Fitting a minibinder to the phosphocarrier protein HPr

A leucine sits on a short helix of HPr, the phosphocarrier protein of bacterial sugar uptake, with its greasy side chain available to a partner. Beside it lie another leucine and a methionine, and around them are positively charged lysines and arginines. This is the surface faced by a 68-residue helical minibinder, whose variants are compared here in turn.

The target sequence is: MKEFKYTIKDPVGIHARPAGLLVKELTAFSSNVSIHRGEDSCDGKKLLAMMKLRVKQGEEIILRVEGPDEDAATAAAKAFIESTL

The starting binder is: SIRILIRIRRIKRLAARKSSDEAKFFFKQMDAFEKEVEAAGGGEPGISEEILFEIFDQVEDYIDDLPQ

The predicted pose of the binder on its target:
């Protein structure tokens, strides 16, 4: 299991454009992905579930990845999130 | 509610007018959500319709900007 913590810098938070691109990226991997905002969480491969978290600028998320390709999935998600959110 | 389903189906129609792979991806995501809402009796527990429609507006705007 891999874990990645990140504080959102995007002034709108996790909105449709970055959420859609991130979900598309993560769907390419077979690993299970969850995104956590405090006590709330969602399947990282479900667009509307991710947007329903309503993550805002300055809030920390935790990405948890578990599966046969978890290293690759985490690296791809980290690169995307750091460059976009 | 029927209003949630109407909005989902509208987003699917907008996505279907684009030929890009990204638009096809969004169509599939919205189709899966439509099925979840239908299975739950037309609602989405845990979120108000007002907030949900705001999210739908953001998704529609994004899809409109996608290339053909």
């Amino acid at each position: 299991m891999k874990e990645f913590k990140y504080t959102i810098k995007d002034p709108v938070g996790i909105h449709a454009r970055p959420a859609g691109l991130l979900v598309k990226e993560l769907t390419a991997f077979s690993s299970n992905v969850s995104i956590h905002r405090g006590e709330d969480s969602c399947d990282g491969k479900k667009l509307l579930a991710m947007m329903k978290l309503r993550v805002k600028q300055g809030e920390e998320i935790i990405l948890r990845v578990e599966g046969p390709d978890e290293d690759a999935a985490t690296a791809a998600a980290k690169a995307f999130i750091e460059s976009t959110l | 509610s029927i209003r949630i389903l109407i909005r989902i189906r509208r987003i699917k129609r907008l996505a279907a007018r684009k030929s890009s792979d990204e638009a096809k991806f969004f169509f599939k995501q919205m189709d899966a959500f439509e099925k979840e809402v239908e299975a739950a009796g037309g609602g989405e527990p845990g979120i108000s319709e007002e907030i949900l429609f705001e999210i739908f507006d953001q998704v529609e705007d994004y899809i409109d900007d996608l290339p053909q």

All structures and outcomes here are computed rather than measured, with each mutation's effect judged from how a predictive model rates the interface.

The starting binder presents its second and third helices to HPr. Its Met30, Phe33 and Phe56 gather around that leucine, the target's Leu48, while its Ile55, Gln58 and Val59 lie against the target's Met51. Binder glutamates pair with HPr's Lys46, Lys52 and Arg54. Mutations are always in the binder, and each candidate is built from and compared with the current lead, which at first is this starting design.

The first candidate combines Phe25Tyr, Ile51Trp and Tyr62Trp, and is predicted to bind much more weakly. In the current lead, Phe25 rests on HPr's Val23 and Lys24, Ile51 on its Arg54, and Tyr62 on its Arg17. Every replacement is larger, so crowding is plausible, but the model cannot place this binder reliably and no single mutation can be blamed.

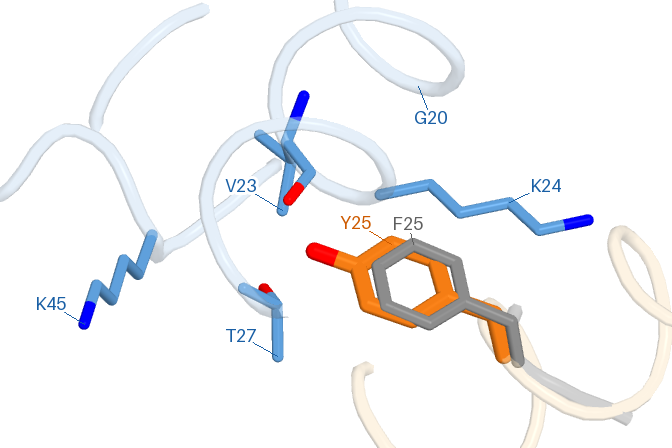
Phe25Tyr, overlaid on the earlier design's pose, with the old side chain in gray, the new one in orange and target residues including Val23, Lys24 and Thr27 in blue. Only one of the repeated predictions is pictured each time, with dashes for its possible hydrogen bonds; a bond that most other predictions lack is treated as absent in the text.

Ile51Glu, in the third helix, leaves predicted binding about the same. The glutamate leans on the target's Arg54 just as the isoleucine does. Opposite charges might be expected to help, but no new salt bridge appears, perhaps because the binder's Glu54 already pairs with that arginine. The mutation is not kept.

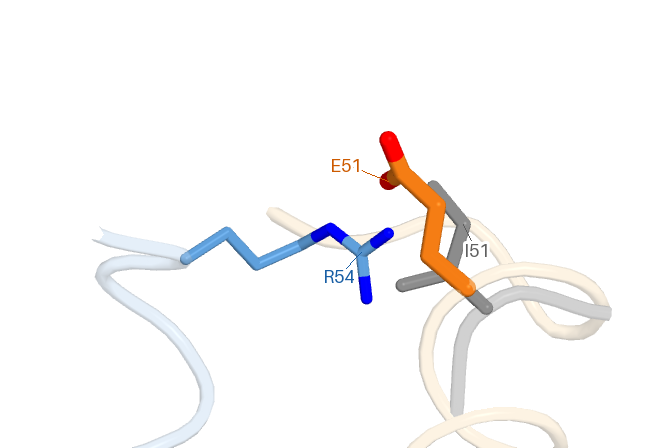
Ile51Glu beside the target's Arg54.

With Gln29Leu, in the second helix, the design is predicted to bind more weakly. Gln29 hydrogen bonds to the backbone of HPr's Lys45 and Leu47 and also nestles against Leu47. The variant has no dependable modelled arrangement, but a leucine side chain cannot make hydrogen bonds, which is a likely reason for the loss.

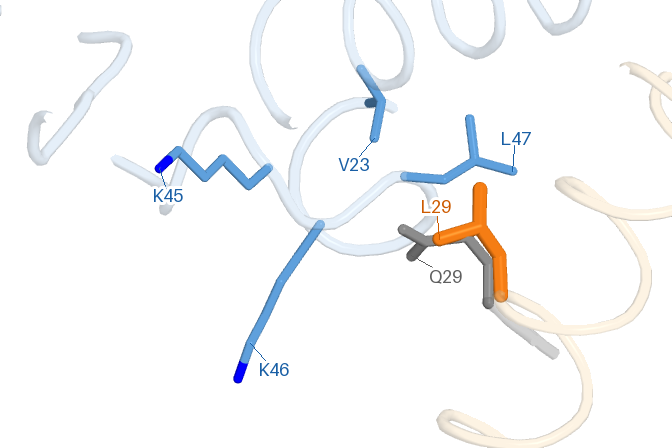
Gln29Leu near the target's Lys45, Lys46 and Leu47.

Pairing Gln29Leu with Tyr62Gln gives a candidate predicted to bind much more weakly. Its contacts are too uncertain to read. Since the drop is larger than with Gln29Leu alone, Tyr62Gln seems to add a cost of its own, possibly by removing the ring that lies against the target's Arg17.

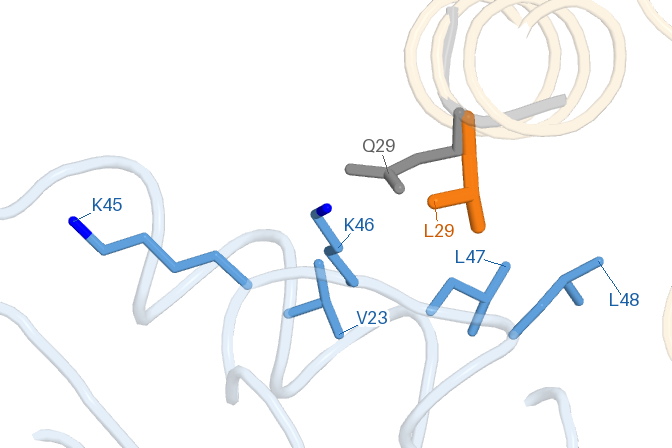
Gln29Leu in the double mutant, overlaid on the earlier design's pose, near the target's Lys45, Lys46, Leu47 and Leu48.

Gln29Tyr, Met30Tyr and Phe56Val together are predicted to bind more weakly. They replace the backbone-binding glutamine and reshape the binder's hold on the target's Leu48, with a bulky ring at position 30 and a shorter side chain at 56. Any of these could matter, and no trustworthy docked structure emerges to tell them apart.

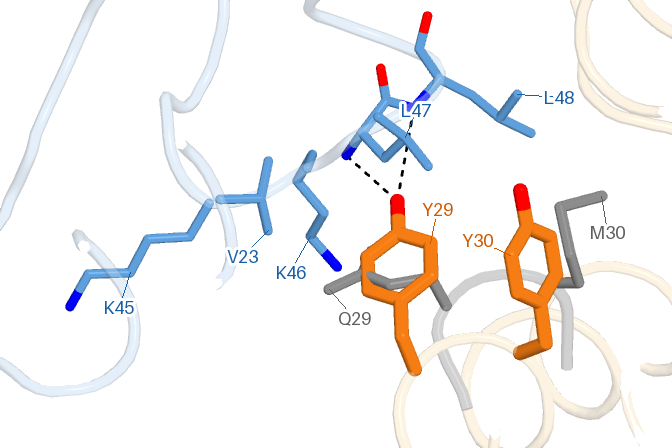
Gln29Tyr and Met30Tyr with the target's Lys45, Lys46, Leu47 and Leu48.

The next candidate carries Glu36Leu, Glu44Arg and Phe56Tyr, and is predicted to bind more weakly. In the current lead, Glu36 forms a salt bridge with HPr's Lys46, and Glu44, in the loop between the two contacting helices, forms one with its Lys52. The mutations remove one negative charge, reverse the other and add a hydroxyl to a ring that touches the target's Leu48. That looks like a poor chemical match, though the binder's position is too uncertain to confirm it.

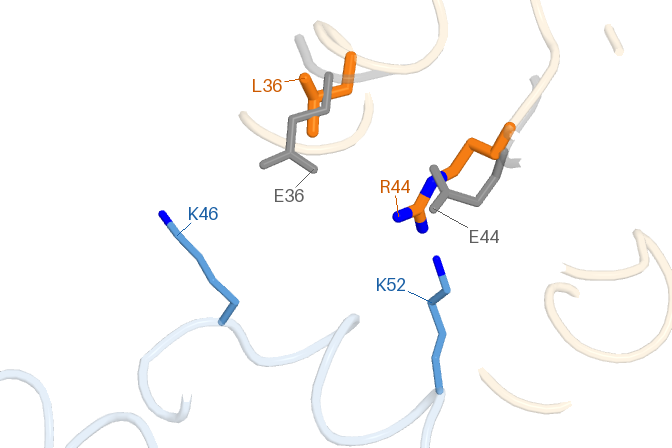
Glu44Arg and Glu36Leu with the target's Lys52 and Lys46.

Val59Ile, in the third helix, is predicted to bind more tightly. Both side chains sit against the target's Met51, and isoleucine's extra carbon probably fills the space over this hydrophobic patch more fully. The gain comes even though the binder's Met30 loses touch with HPr's Leu48. This candidate becomes the current lead.

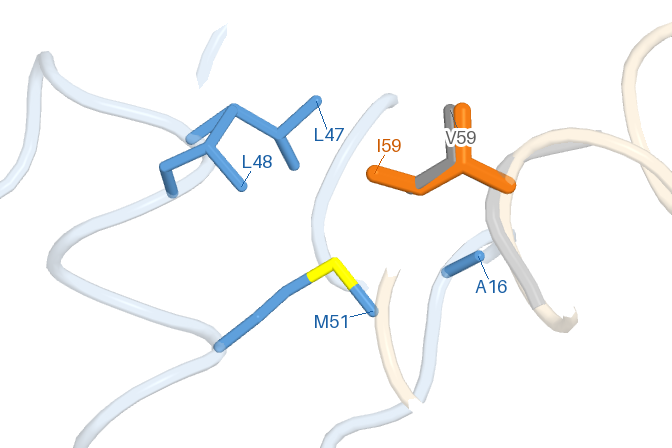
Val59Ile among the target's Ala16, Leu47, Leu48 and Met51.

Adding Ile6Asn and Phe26Leu yields a design predicted to bind more tightly. Position 6, in the first helix, makes no lasting contact with HPr in either form. Phe26 lies on the target's Gly20 and Leu47, whereas the smaller leucine only grazes Leu47, and the binder's Tyr62 now reaches the target's Ala16. Less bulk may let the helices settle differently, but neither mutation is tested alone. Both pass into the current lead.

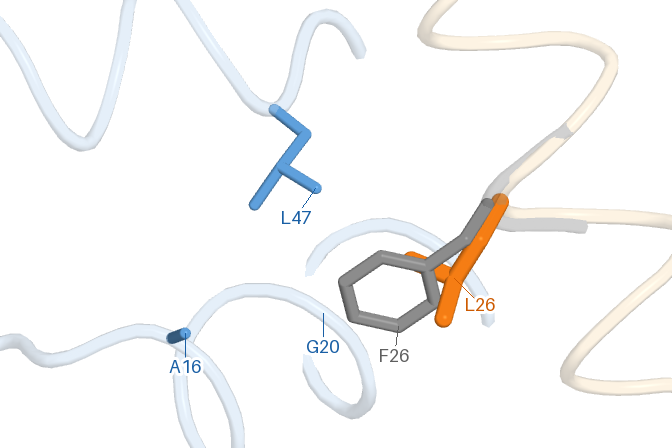
Phe26Leu with the target's Ala16, Gly20 and Leu47.

Pro45Val, in the loop, makes no real difference to predicted binding. The proline just brushes HPr's Lys52, while the valine hydrogen bonds to it through the binder's backbone. Meanwhile the binder's Glu44 loses its salt bridge to the same lysine, so gain and loss may cancel. Proline stays.

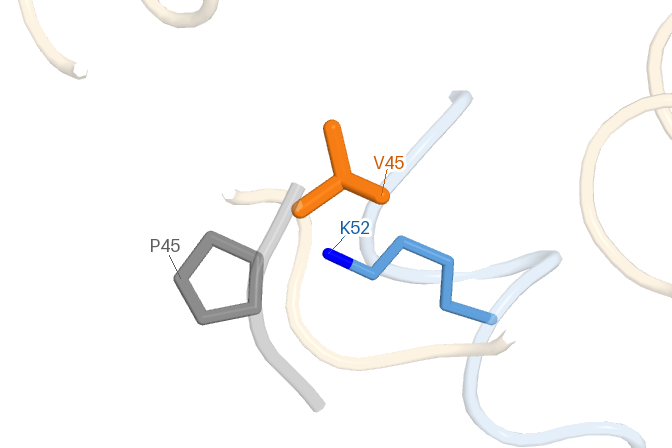
Pro45Val beside the target's Lys52.

The Phe25Ile candidate is predicted to bind about as tightly as the current lead. This second-helix position shifts from the target's Val23 and Lys24 to its Lys24 and Thr27. Other contacts reshuffle too: for example, the binder's Glu22 meets HPr's Lys24 and its Ile59 meets Leu47, while its Glu36 and Phe56 let go of the target's Lys46 and Leu48. An aromatic ring is apparently not essential at position 25, but the mutation is not adopted.

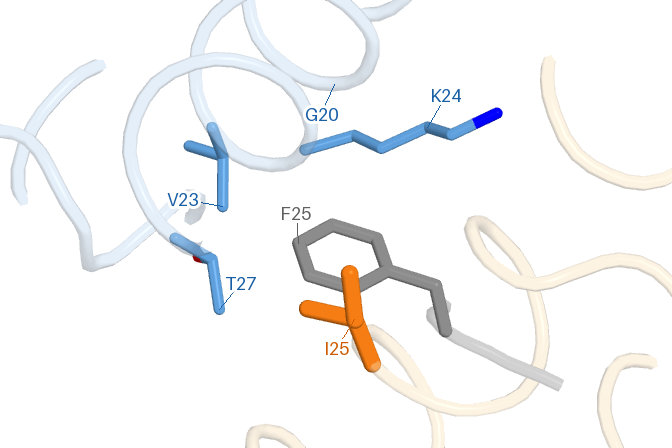
Phe25Ile facing the target's Gly20, Val23, Lys24 and Thr27.

With Phe25Trp, Tyr62Met and Asp65Glu, the binder is predicted to bind much more weakly. Locally, little looks amiss. The tryptophan keeps the target's Val23 and Lys24 and adds Gly20 and Leu47, the methionine still covers its Ala16 and Arg17, and position 65 retains a salt bridge to Arg17. Elsewhere, however, the binder's Gln29 loses its hydrogen bond to HPr's Lys45 backbone, and its Phe56 comes off Leu48. Those losses may outweigh the added contact, although which mutation causes them is unknown.

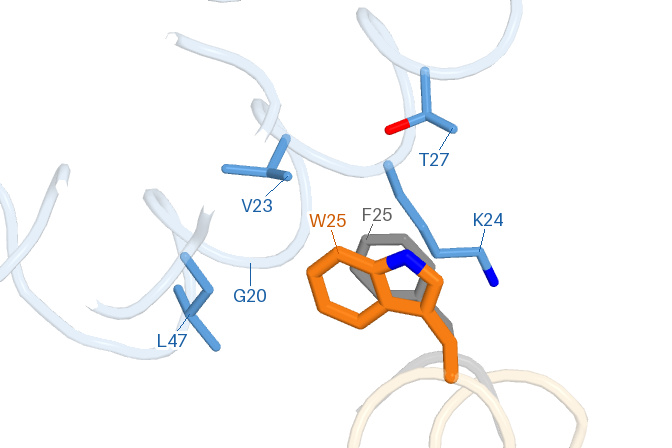
Phe25Trp with the target's Gly20, Val23, Lys24, Thr27 and Leu47.

A candidate with Asp21Leu, Gln29Met and Phe56Tyr is predicted to bind much more weakly. Position 21 hardly reaches the target's Lys24 before or after. Neither Met29 nor Tyr56 holds a consistent contact, so the glutamine's hydrogen bonds and the phenylalanine's packing are gone, and the binder's Ile59 also parts from HPr's Leu48. The likeliest reading is a loosened grip on the middle of the site.

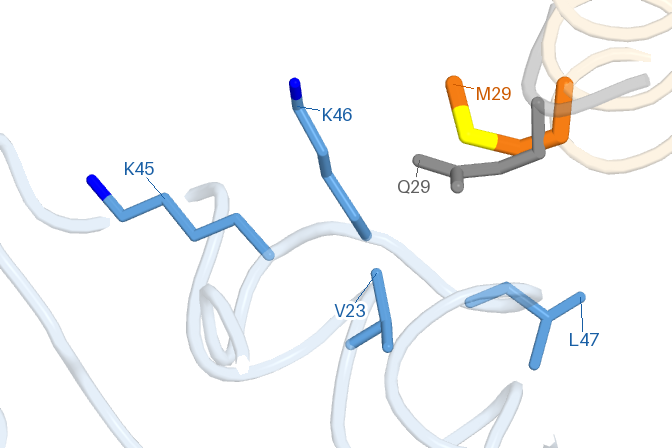
Gln29Met near the target's Val23, Lys45, Lys46 and Leu47.

Gln58Glu, in the third helix, is predicted to bind much more weakly. The contacts do not explain this: both residues hydrogen bond to the backbone of HPr's Ala16 and touch its Met51, and the binder's Phe25 even gains the target's Thr27. One possibility is that a charged carboxylate costs more to strip of water than a neutral amide of nearly the same shape.

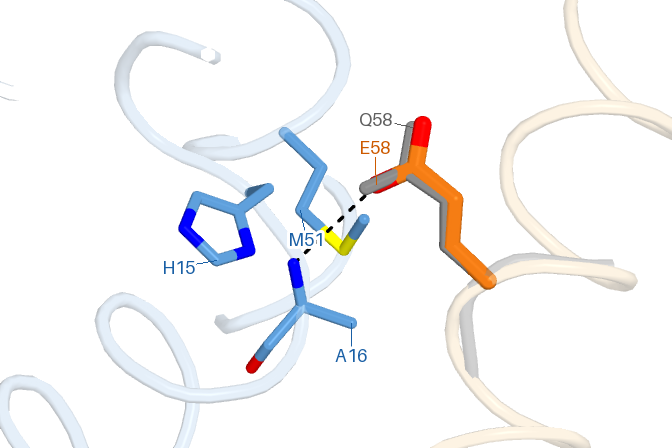
Gln58Glu with the target's His15, Ala16 and Met51.

Ile59Trp produces a candidate predicted to bind much more weakly. In the current lead the isoleucine fits against HPr's Leu48 and Met51, while with tryptophan the model finds no convincing way to seat the binder. Taken with Val59Ile, this suggests a space with room for one carbon more than valine, but not for a double ring.

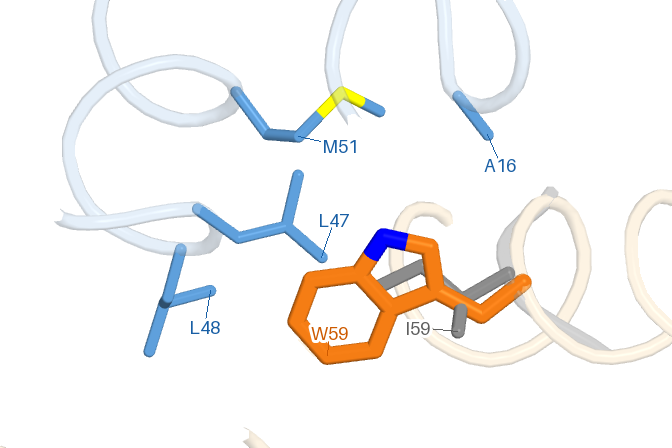
Ile59Trp among the target's Ala16, Leu47, Leu48 and Met51.

Asn6Arg, Glu44Ser and Ile47Tyr together are predicted to bind more tightly. Position 6 still has no regular partner on HPr, and the serine gives up Glu44's salt bridge to the target's Lys52. Where the binder's Ile47 rests only on that lysine, Tyr47 also covers the target's Leu48 and hydrogen bonds to its Ala49 backbone. In addition, the binder's Gly46 backbone bonds to Lys52, its Ile55 reaches Leu48 and its Phe25 reaches Thr27. Tyrosine, offering both a ring and a hydroxyl, is a tempting explanation, but its effect is not isolated. All three mutations join the current lead.

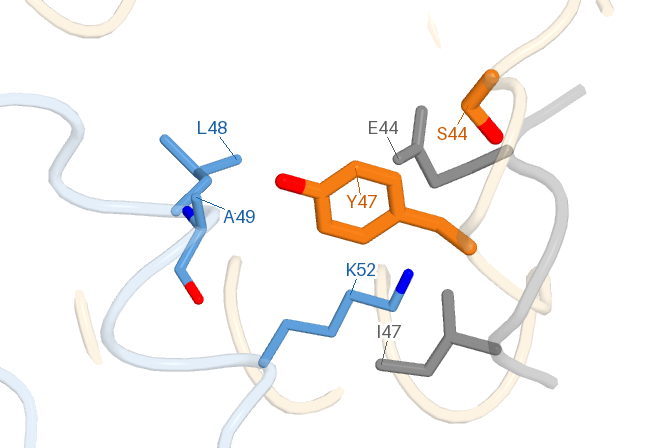
Ile47Tyr and Glu44Ser with the target's Leu48, Ala49 and Lys52.

Combining Phe25Gln and Ile55Glu gives a design predicted to bind much more weakly. Phe25 had been spanning HPr's Val23, Lys24 and Thr27, and Ile55 its Leu48, Met51 and Lys52. The variant cannot be positioned with any certainty. Polar side chains probably suit these largely nonpolar contacts poorly, though each mutation's share is unknown, and neither is kept.

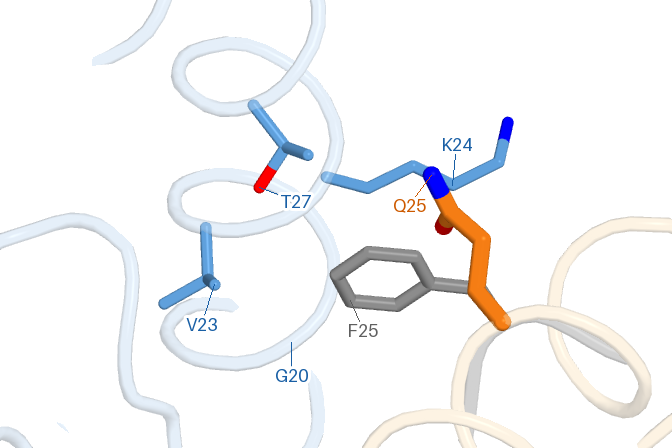
Phe25Gln, overlaid on the earlier design's pose, facing the target's Val23, Lys24 and Thr27.

The best design overall therefore differs from the start by Ile6Arg, Phe26Leu, Glu44Ser, Ile47Tyr and Val59Ile. It is predicted to bind much more tightly than the starting binder, and its interface is modelled with confidence.

Its sequence is: SIRILRRIRRIKRLAARKSSDEAKFLFKQMDAFEKEVEAAGGGSPGYSEEILFEIFDQIEDYIDDLPQ

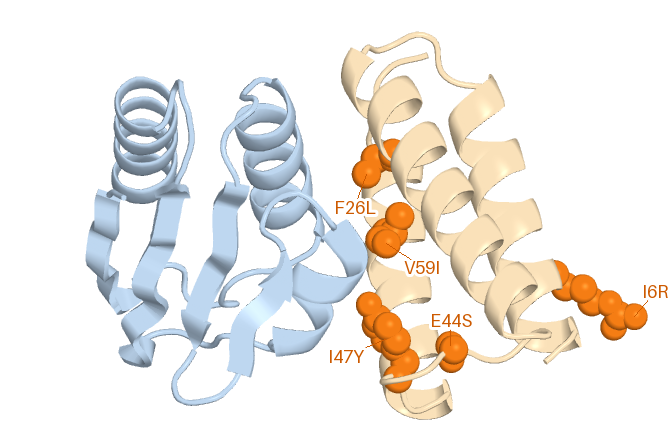
The whole final complex, with HPr in pale blue, the binder in pale orange and the side chains that differ from the start as orange spheres.

Against HPr, the predictions favor a well-fitted hydrophobic cover for the target's Leu47, Leu48 and Met51, supplied here by the binder's Phe33, Ile55, Phe56 and Ile59. Size matters at position 59, where isoleucine does better than valine and far better than tryptophan. To the sides, binder position 25 accepts phenylalanine or isoleucine, leucine at 26 is part of a favored pair of mutations, and tyrosine at 62 appears worth keeping against the target's Ala16 and Arg17.

The predictions also favor neutral side chains that hydrogen bond to HPr's backbone: the binder's Gln29 to Lys45 and Leu47, its Gln58 to Ala16 and, on less direct evidence, its Tyr47 to Ala49. The binder's Glu36 and Glu54 complement the target's Lys46 and Arg54, while a salt bridge to Lys52 seems dispensable when the loop holds that lysine in other ways. What they disfavor is a hydrophobic replacement for Gln29, a negative charge at 58, a very large ring at 59 and, at least in combination, polar residues at 25 and 55.